# Tuning a minibinder against a Phycisphaerales RNA methyltransferase

The target is an RNA methyltransferase from Phycisphaerales.

Target sequence: MPTHDQIAELIRTHVKRRRGVFEKNMFGGTAFMVNGNMFCGTVKDKLVVRLGNEGAAEALREPHTSKMTFTGKAIRSMVYVDARKVRAPGLRKWIDRGLSFARTLPAK

Starting binder, the first template: SEIEEELEELIEEIAKTGNPKKIIEKLFDEIAEKAGERAFFVQSLWEDFKDMLKKGDFTRKNVRKLLRKLLILKRIIESQ

Predicted starting complex, target first:
């Protein structure tokens, strides 16, 4: 069962040499940023991927994804990916999808 | 500090109403409307709150700890 730290290490290792990437740890969550824009991270024992509203809606039709919601509101631009079901090669593909999306955003 | 002062006001409101859940949910709603790109961190604190709900663990200490984090996040969001 991959833990929060194991998922973060998988992300860190996969993106280590990518330009403009840094990580931020706050409030029990680990976010990975490219040029100041979040592209993925981990909360509890789940991978989070930022895909934008359209990309996230498409992703929710794929297996092992779920909505991120709080107080009845959805975070429409991000999805959870179940790291217990999606193995490392698949997780790396999800990470790259998030990175590709975030690179379309203005740098901060 | 302004955060500690606001925290004490929220704790007093909880004591008067007996309803920490409602107070916490209201603060989440306020923060969520402004969060923008920081919604990831709001979700992280929401998962902590869900754990408190599941365990029924609304001790004074745990409630204060969560509220302090929410107030810090609120200030970060408002300072952008």
């Amino acid at each position: 069962m991959p833990t929060h730290d194991q998922i973060a290490e998988l992300i860190r290792t996969h993106v280590k040499r990518r330009r403009g990437v840094f990580e931020k740890n706050m409030f029990g969550g680990t976010a990975f940023m490219v040029n100041g824009n979040m592209f993925c991270g981990t909360v509890k024992d789940k991978l989070v991927v930022r895909l934008g509203n359209e990309g996230a809606a498409e992703a929710l039709r794929e297996p092992h994804t779920s909505k991120m919601t709080f107080t009845g509101k959805a975070i429409r631009s991000m999805v959870y990916v179940d790291a217990r079901k999606v193995r490392a090669p698949g997780l790396r593909k999800w990470i790259d999808r998030g990175l590709s999306f975030a690179r379309t955003l203005p740098a901060k | 500090s302004e955060i500690e002062e606001e925290l004490e006001e929220l704790i007093e409101e909880i004591a008067k109403t007996g309803n920490p859940k409602k107070i916490i949910e209201k603060l989440f709603d306020e923060i969520a409307e402004k969060a923008g790109e920081r919604a990831f961190f709001v979700q992280s604190l929401w998962e902590d709150f869900k754990d408190m709900l599941k365990k029924g663990d609304f001790t004074r200490k745990n409630v204060r700890k969560l509220l302090r984090k929410l107030l810090i996040l609120k200030r970060i969001i408002e300072s952008q």

All structures and shifts in binding here are computed predictions, unconfirmed by measurement.

## Variant 1

Q: Binder Glu33 pairs with target Lys73, and binder Ile76 rests on target Phe27. Should we expect p.Glu33Lys with p.Ile76Tyr to keep, gain or lose binding?

A: Likely to lose it. Tyr76 reaches target Lys24 and Met26, but Lys33 has no steady partner. Replacing a salt bridge with like charges may be the cost.

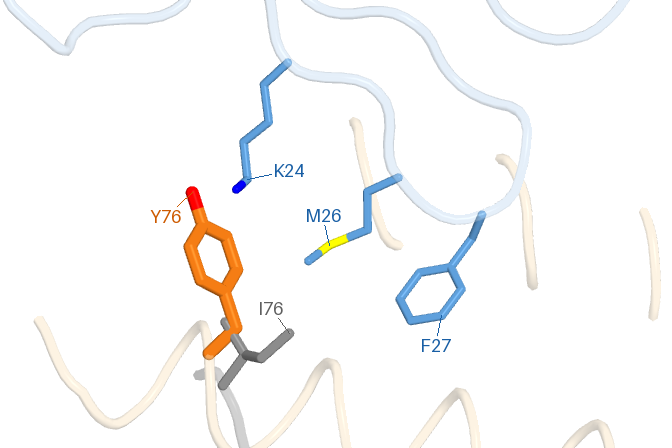
The p.Ile76Tyr change, old side chain gray and new orange, with target Lys24, Met26 and Phe27 in blue. Throughout, dashed lines are the polar contacts of just the one model drawn; the text goes by what most predictions agree on, which may be fewer bonds.

## Variant 2

Q: Binder Phe28 and Asp29 touch target Thr71, while binder Glu47 meets target Val43, Lys44 and Tyr80. Do p.Phe28Asp, p.Asp29Val and p.Glu47Gln make a stronger or weaker binder?

A: A far weaker one, by prediction. No reliable bound structure emerges, so contacts cannot explain why.

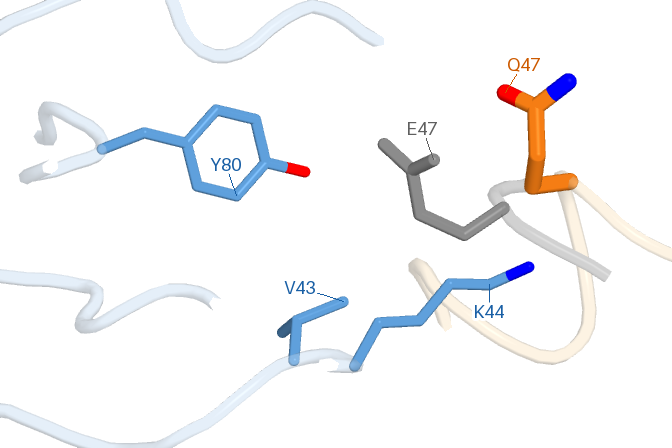
The p.Glu47Gln change with target Val43, Lys44 and Tyr80.

## Variant 3

Q: Binder Glu37 and Asp48 pair with target Lys108 and Lys44 respectively, and binder Phe40 fills a target pocket including Ala31, Met38, Val43 and Val48. True or false: p.Glu37Asp, p.Phe40Gln and p.Asp48Thr barely alter binding.

A: False; predicted binding deteriorates. Asp37 adds a salt bridge to target Arg50 and Gln40 hydrogen-bonds to target backbone, but Thr48 loses its partner. That loss, or polarity in a greasy pocket, may outweigh the gains.

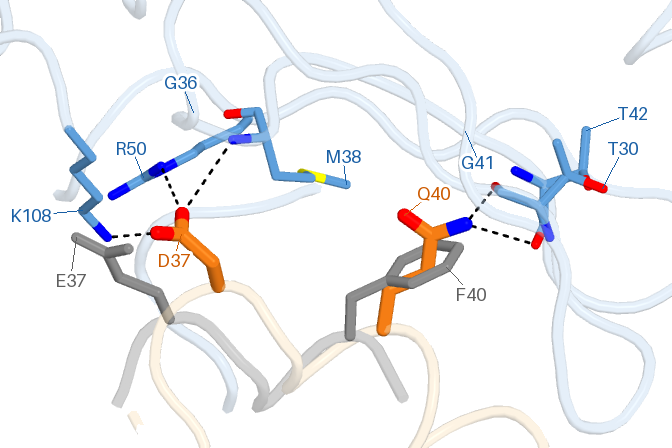
The p.Phe40Gln and p.Glu37Asp changes with target Met38, Arg50 and Lys108.

## Variant 4

Q: Binder Phe40 occupies that pocket, and binder Val42 touches target Phe70. Is p.Phe40Glu with p.Val42Ala a gain, a loss or neutral?

A: A predicted loss. Ala42 keeps its contact, but Glu40 abandons most of the pocket and pairs with target Lys24, probably because burying a charge is costly.

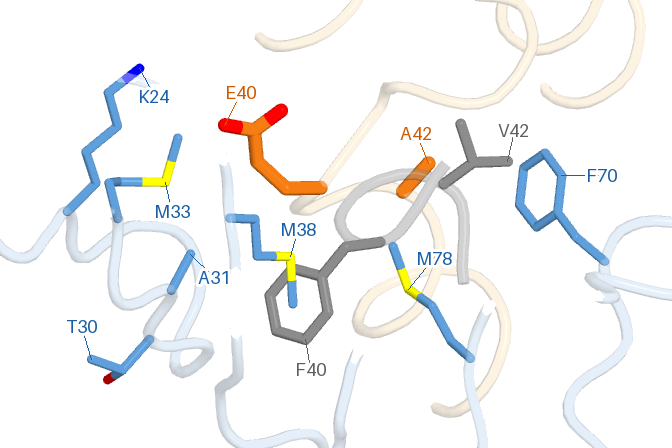
The p.Phe40Glu and p.Val42Ala changes with target Lys24, Ala31 and Phe70.

## Variant 5

Q: Binder Glu37 pairs with target Lys108, while binder Ser44 and Glu47 hydrogen-bond to target backbone and target Tyr80 respectively. How would binding shift with p.Glu37Thr, p.Ser44Gln and p.Glu47Tyr?

A: It would likely weaken. Tyr47 preserves the old contacts, but Thr37 merely touches target Arg50, and Gln44 packs without serine's backbone bonds. The missing polar interactions plausibly matter.

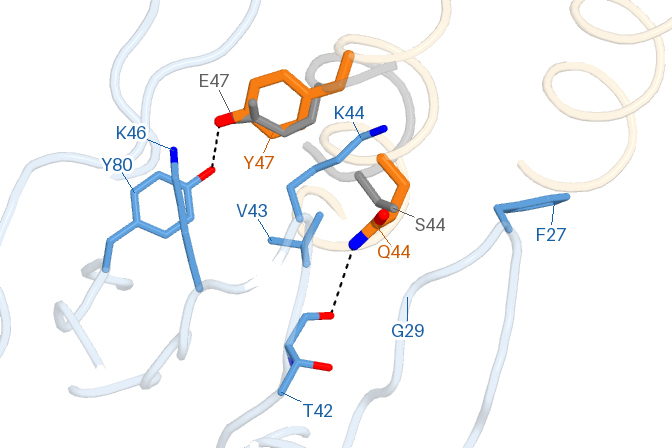
The p.Ser44Gln and p.Glu47Tyr changes with target Phe27, Gly29 and Tyr80.

## Variant 6

Q: On the binder's third helix, Phe40 fills the pocket and Gln43 hydrogen-bonds to target Thr69 and Tyr80. Up, down or flat: where do p.Phe40Val and p.Gln43Met take binding?

A: Up, by prediction, and this becomes the template. Val40 retains target Gly29, Val43 and Val48, while Met43 spreads across target Val43, Met68, Thr69, Phe70, Ile75 and Tyr80. Flexible methionine may suit this largely nonpolar patch, though neither change is tested alone.

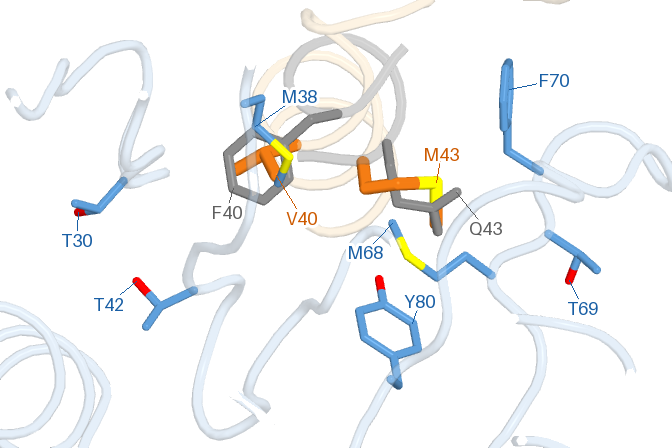
The p.Phe40Val and p.Gln43Met changes with target Met38, Met68, Phe70 and Tyr80.

## Variant 7

Q: Binder Glu25 grazes target Thr71, and binder Glu37 now bridges target Arg50 and Lys108. Is p.Glu25Tyr with p.Glu37Leu expected to keep, gain or lose binding?

A: Likely to lose it. Tyr25 finds no lasting contact, and Leu37 only leans on target Lys108. This basic site seems to prefer an acid.

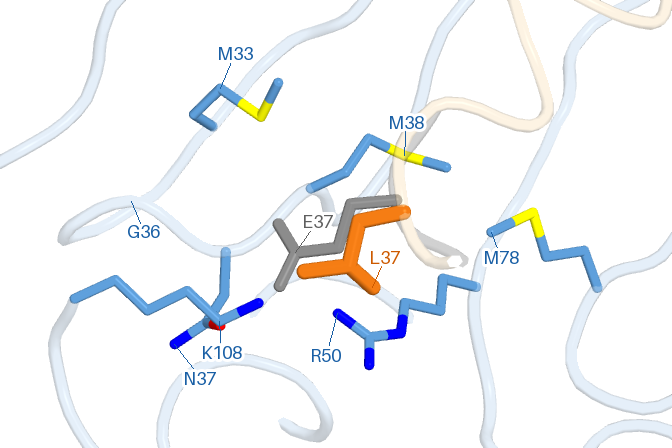
The p.Glu37Leu change with target Met38, Arg50 and Lys108.

## Variant 8

Q: Binder Gly36 brushes target Met78, binder Met43 covers the nonpolar patch, and binder Ser44 bonds to target backbone. Stronger or weaker with p.Gly36Met, p.Met43Phe and p.Ser44Gln?

A: Much weaker in the model. Met36 reaches target Arg50, but Phe43 loses target Tyr80, and Gln44 trades backbone bonds at target Phe27 and Gly29 for one at Lys44. The added bulk may fit poorly.

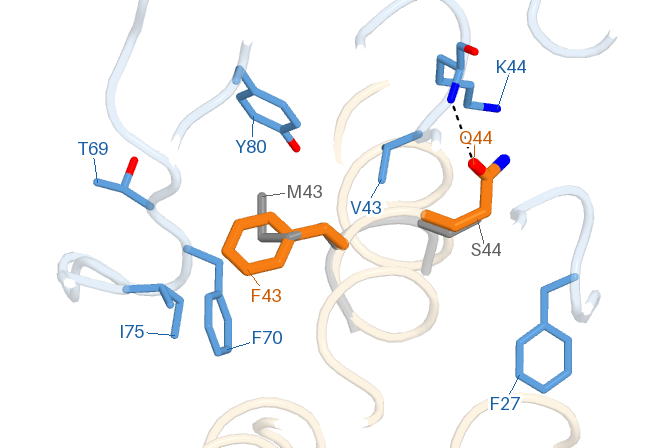
The p.Met43Phe and p.Ser44Gln changes with target Phe27, Lys44 and Tyr80.

## Variant 9

Q: Binder Glu37 holds the basic site, Val40 sits in the pocket, and Phe41 lies along target Lys24 to Met26. True or false: p.Glu37Lys, p.Val40Gly and p.Phe41Leu make little difference.

A: False; predicted binding falls sharply. The binder cannot be placed confidently, so charge repulsion and an emptied pocket are only guesses.

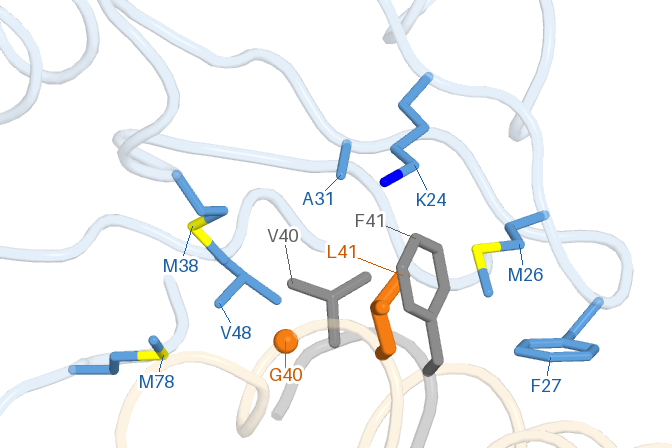
The p.Phe41Leu and p.Val40Gly changes with target Lys24, Met26 and Val48.

## Variant 10

Q: Binder Glu25 skims target Thr71, binder Glu37 holds the basic site, and binder Val42 touches target Phe70. Gain, loss or neutral for p.Glu25Ser, p.Glu37Gln and p.Val42Lys?

A: A large predicted loss, with no trustworthy structure to inspect. Removing the acid and putting a charge beside a nonpolar patch could both contribute.

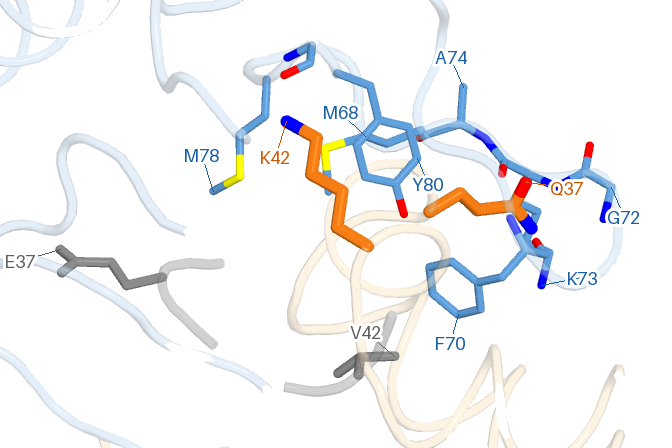
The p.Glu37Gln and p.Val42Lys changes, overlaid on the template's pose, with target Met68, Phe70 and Lys73.

## Variant 11

Q: Binder Lys16 has no steady target contact, Glu37 holds the basic site, and Phe41 covers the target's Lys24 strand. How would binding respond to p.Lys16Arg, p.Glu37Asp and p.Phe41Gln?

A: It would probably strengthen, and all three enter the template. Arg16 remains unengaged. Asp37 keeps the salt bridges and adds packing against target Met33 and Met38, while Gln41 bonds to the backbone of target Lys24 and Gly29. The shorter acid may fit more snugly, although it does not rescue variant 3.

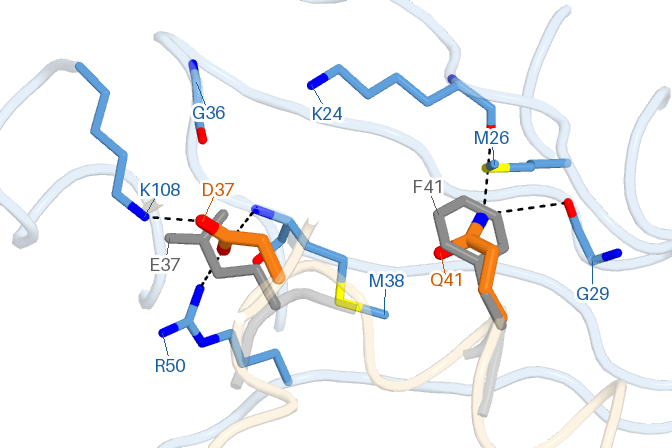
The p.Glu37Asp and p.Phe41Gln changes with target Lys24, Gly29, Arg50 and Lys108.

## Variant 12

Q: Binder Ala32 rests on target Phe70, and binder Gln41 bonds to target backbone. Up, down or flat for p.Ala32Gly with p.Gln41Phe?

A: Up in the model, giving a new template. Gly32 only grazes target Phe70, but the restored Phe41 covers target Lys24 to Met26 and Gly29 to Ala31. Broad packing may be worth more than glutamine's hydrogen bonds, though glycine's share is unknown.

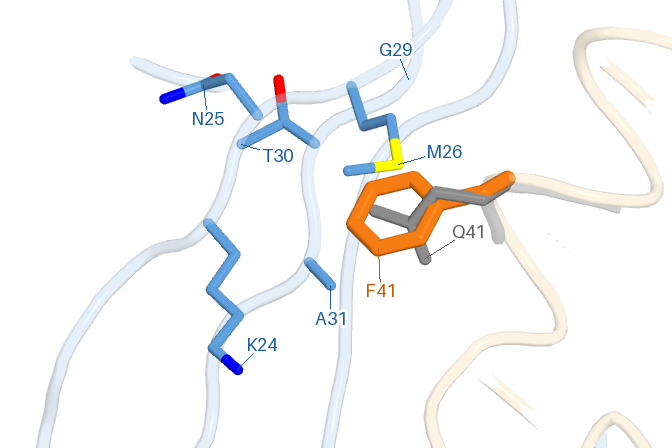
The p.Gln41Phe change with target Lys24, Met26 and Ala31.

## Variant 13

Q: Binder Phe28 brushes target Phe70 and Thr71; binder Trp46 packs against both and bonds to target Thr69's backbone. Would p.Phe28Ala with p.Trp46Phe keep, gain or lose binding?

A: It is expected to lose binding. Ala28 makes scant contact, and Phe46 keeps the packing without the hydrogen bond, suggesting that tryptophan's ring NH is useful.

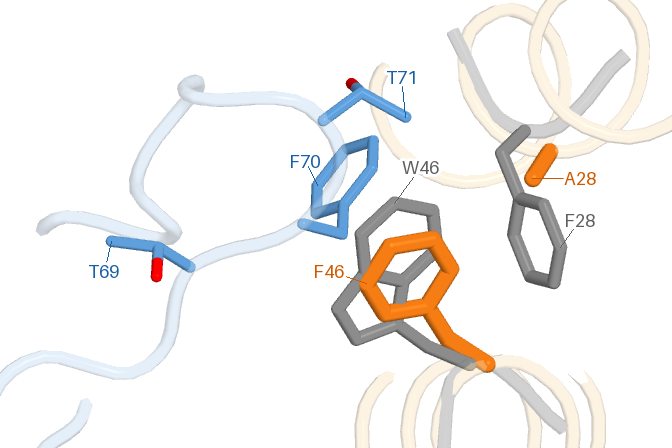
The p.Trp46Phe and p.Phe28Ala changes with target Thr69, Phe70 and Thr71.

## Variant 14

Q: Binder Phe28 skims target Phe70 and Thr71, while binder Glu47 and Ile76 touch target Lys44 and Met26 respectively. Stronger or weaker with p.Phe28Asp, p.Glu47Asn and p.Ile76Val?

A: Far weaker, as computed. Asp28 engages target Thr71 and Lys73, and Asn47 keeps its contact, but binder Asp29 loses target Thr71 and binder Val76 disengages. The neighboring acids may compete, though that hardly explains so large a drop.

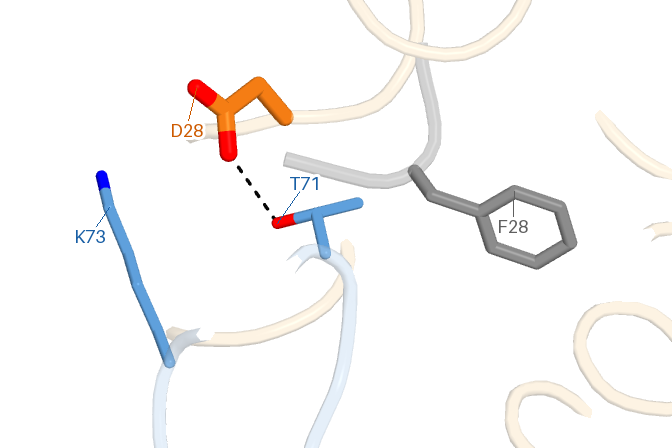
The p.Phe28Asp change with target Thr71 and Lys73, the old binder overlaid on the new pose.

## Variant 15

Q: Binder Asp37 bridges target Arg50 and Lys108, and binder Ile72 meets target Phe27. True or false: p.Asp37Ala with p.Ile72Val leaves binding much the same.

A: False; modelled binding declines. Val72 keeps its contact, whereas Ala37 loses the salt bridges and a backbone bond, making it the likelier cause.

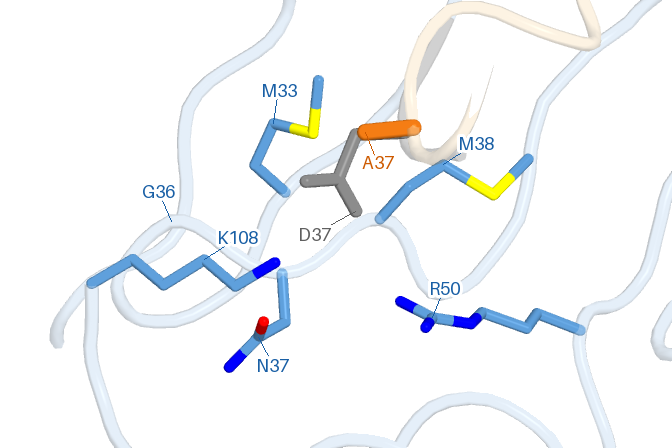
The p.Asp37Ala change with target Met38, Arg50 and Lys108.

## Variant 16

Q: Binder Ala39 nestles against target Ile75 and Met78, and binder Met43 spans the nonpolar patch. Is p.Ala39Glu with p.Met43Leu a gain, a loss or neutral?

A: A large computed loss. Glu39 loses target Ile75, and Leu43 loses target Val43 and Thr69. Charge probably suits this surface poorly, and branched leucine may lack methionine's reach.

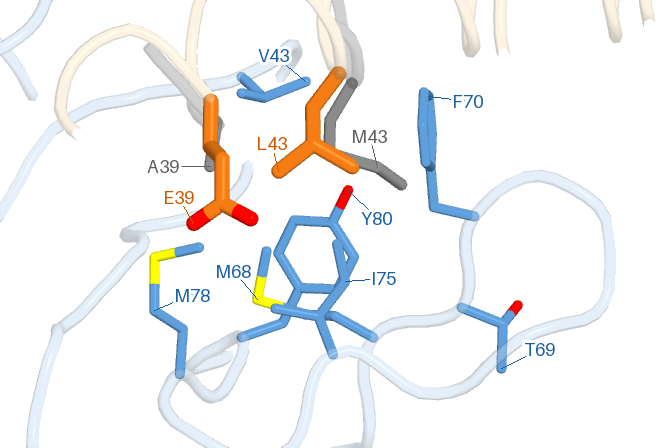
The p.Met43Leu and p.Ala39Glu changes with target Val43, Thr69, Ile75 and Met78.

## Variant 17

Q: Binder Glu33 pairs with target Lys73, binder Asp37 holds the basic site, and binder Ala39 meets target Ile75 and Met78. How would binding shift with p.Glu33Arg, p.Asp37Phe and p.Ala39Val?

A: It would likely weaken. Val39 keeps its neighbors and Phe37 finds target Lys24, Met33 and Met38, but packing apparently cannot replace the lost salt bridges.

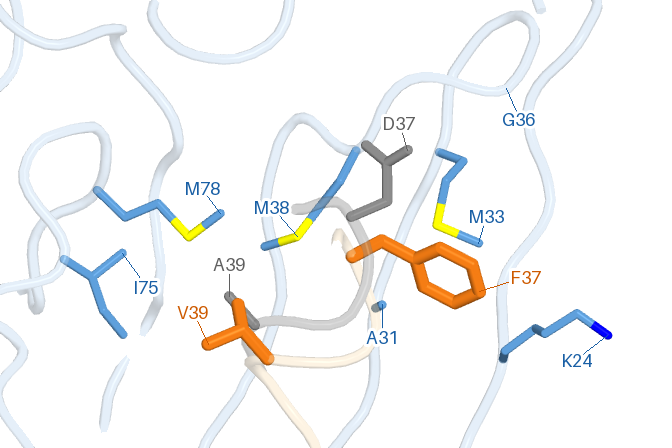
The p.Asp37Phe and p.Ala39Val changes with target Lys24, Met33, Ile75 and Met78.

## The final design

Variant 12 is the best overall, predicted to bind far better than the starting design. It carries p.Lys16Arg, p.Ala32Gly, p.Glu37Asp, p.Phe40Val and p.Gln43Met.

Final sequence: SEIEEELEELIEEIARTGNPKKIIEKLFDEIGEKAGDRAVFVMSLWEDFKDMLKKGDFTRKNVRKLLRKLLILKRIIESQ

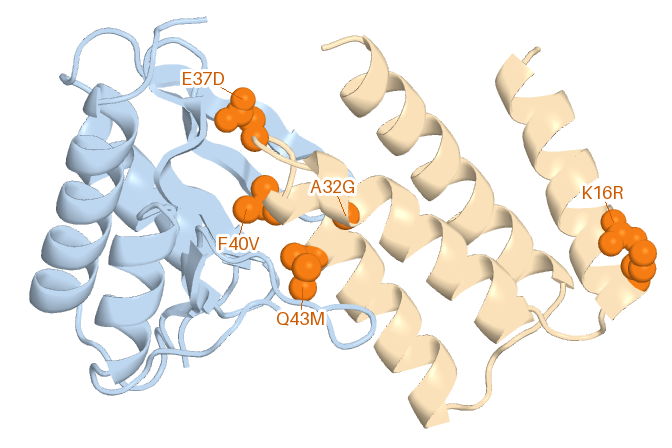
The final complex, target pale blue and binder pale orange, with side chains that differ from the start as orange spheres.

## What this target wants

The predictions favor a nonpolar core on the binder's third helix: small Ala39, compact Val40 in the pocket, aromatic Phe41 across the target's strands, and flexible Met43 against target Met68, Phe70 and Ile75. Binder Ser44 and Trp46 add hydrogen bonds to target backbone, while binder Leu45, Lys69, Ile72 and Ile76 cover target Met26 and Phe27.

Around that core, they favor acids: binder Asp29 and Glu33 for target Lys73, binder Asp48 for target Lys44, and especially the binder's loop residue Asp37 for target Arg50 and Lys108.

Because every variant combines changes, these preferences are inferences. Still, the predictions argue against removing the acid at binder position 37, placing polar residues or glycine at 40, adding charge at 39 or 42, exchanging Met43 for leucine or phenylalanine, and enlarging Ser44.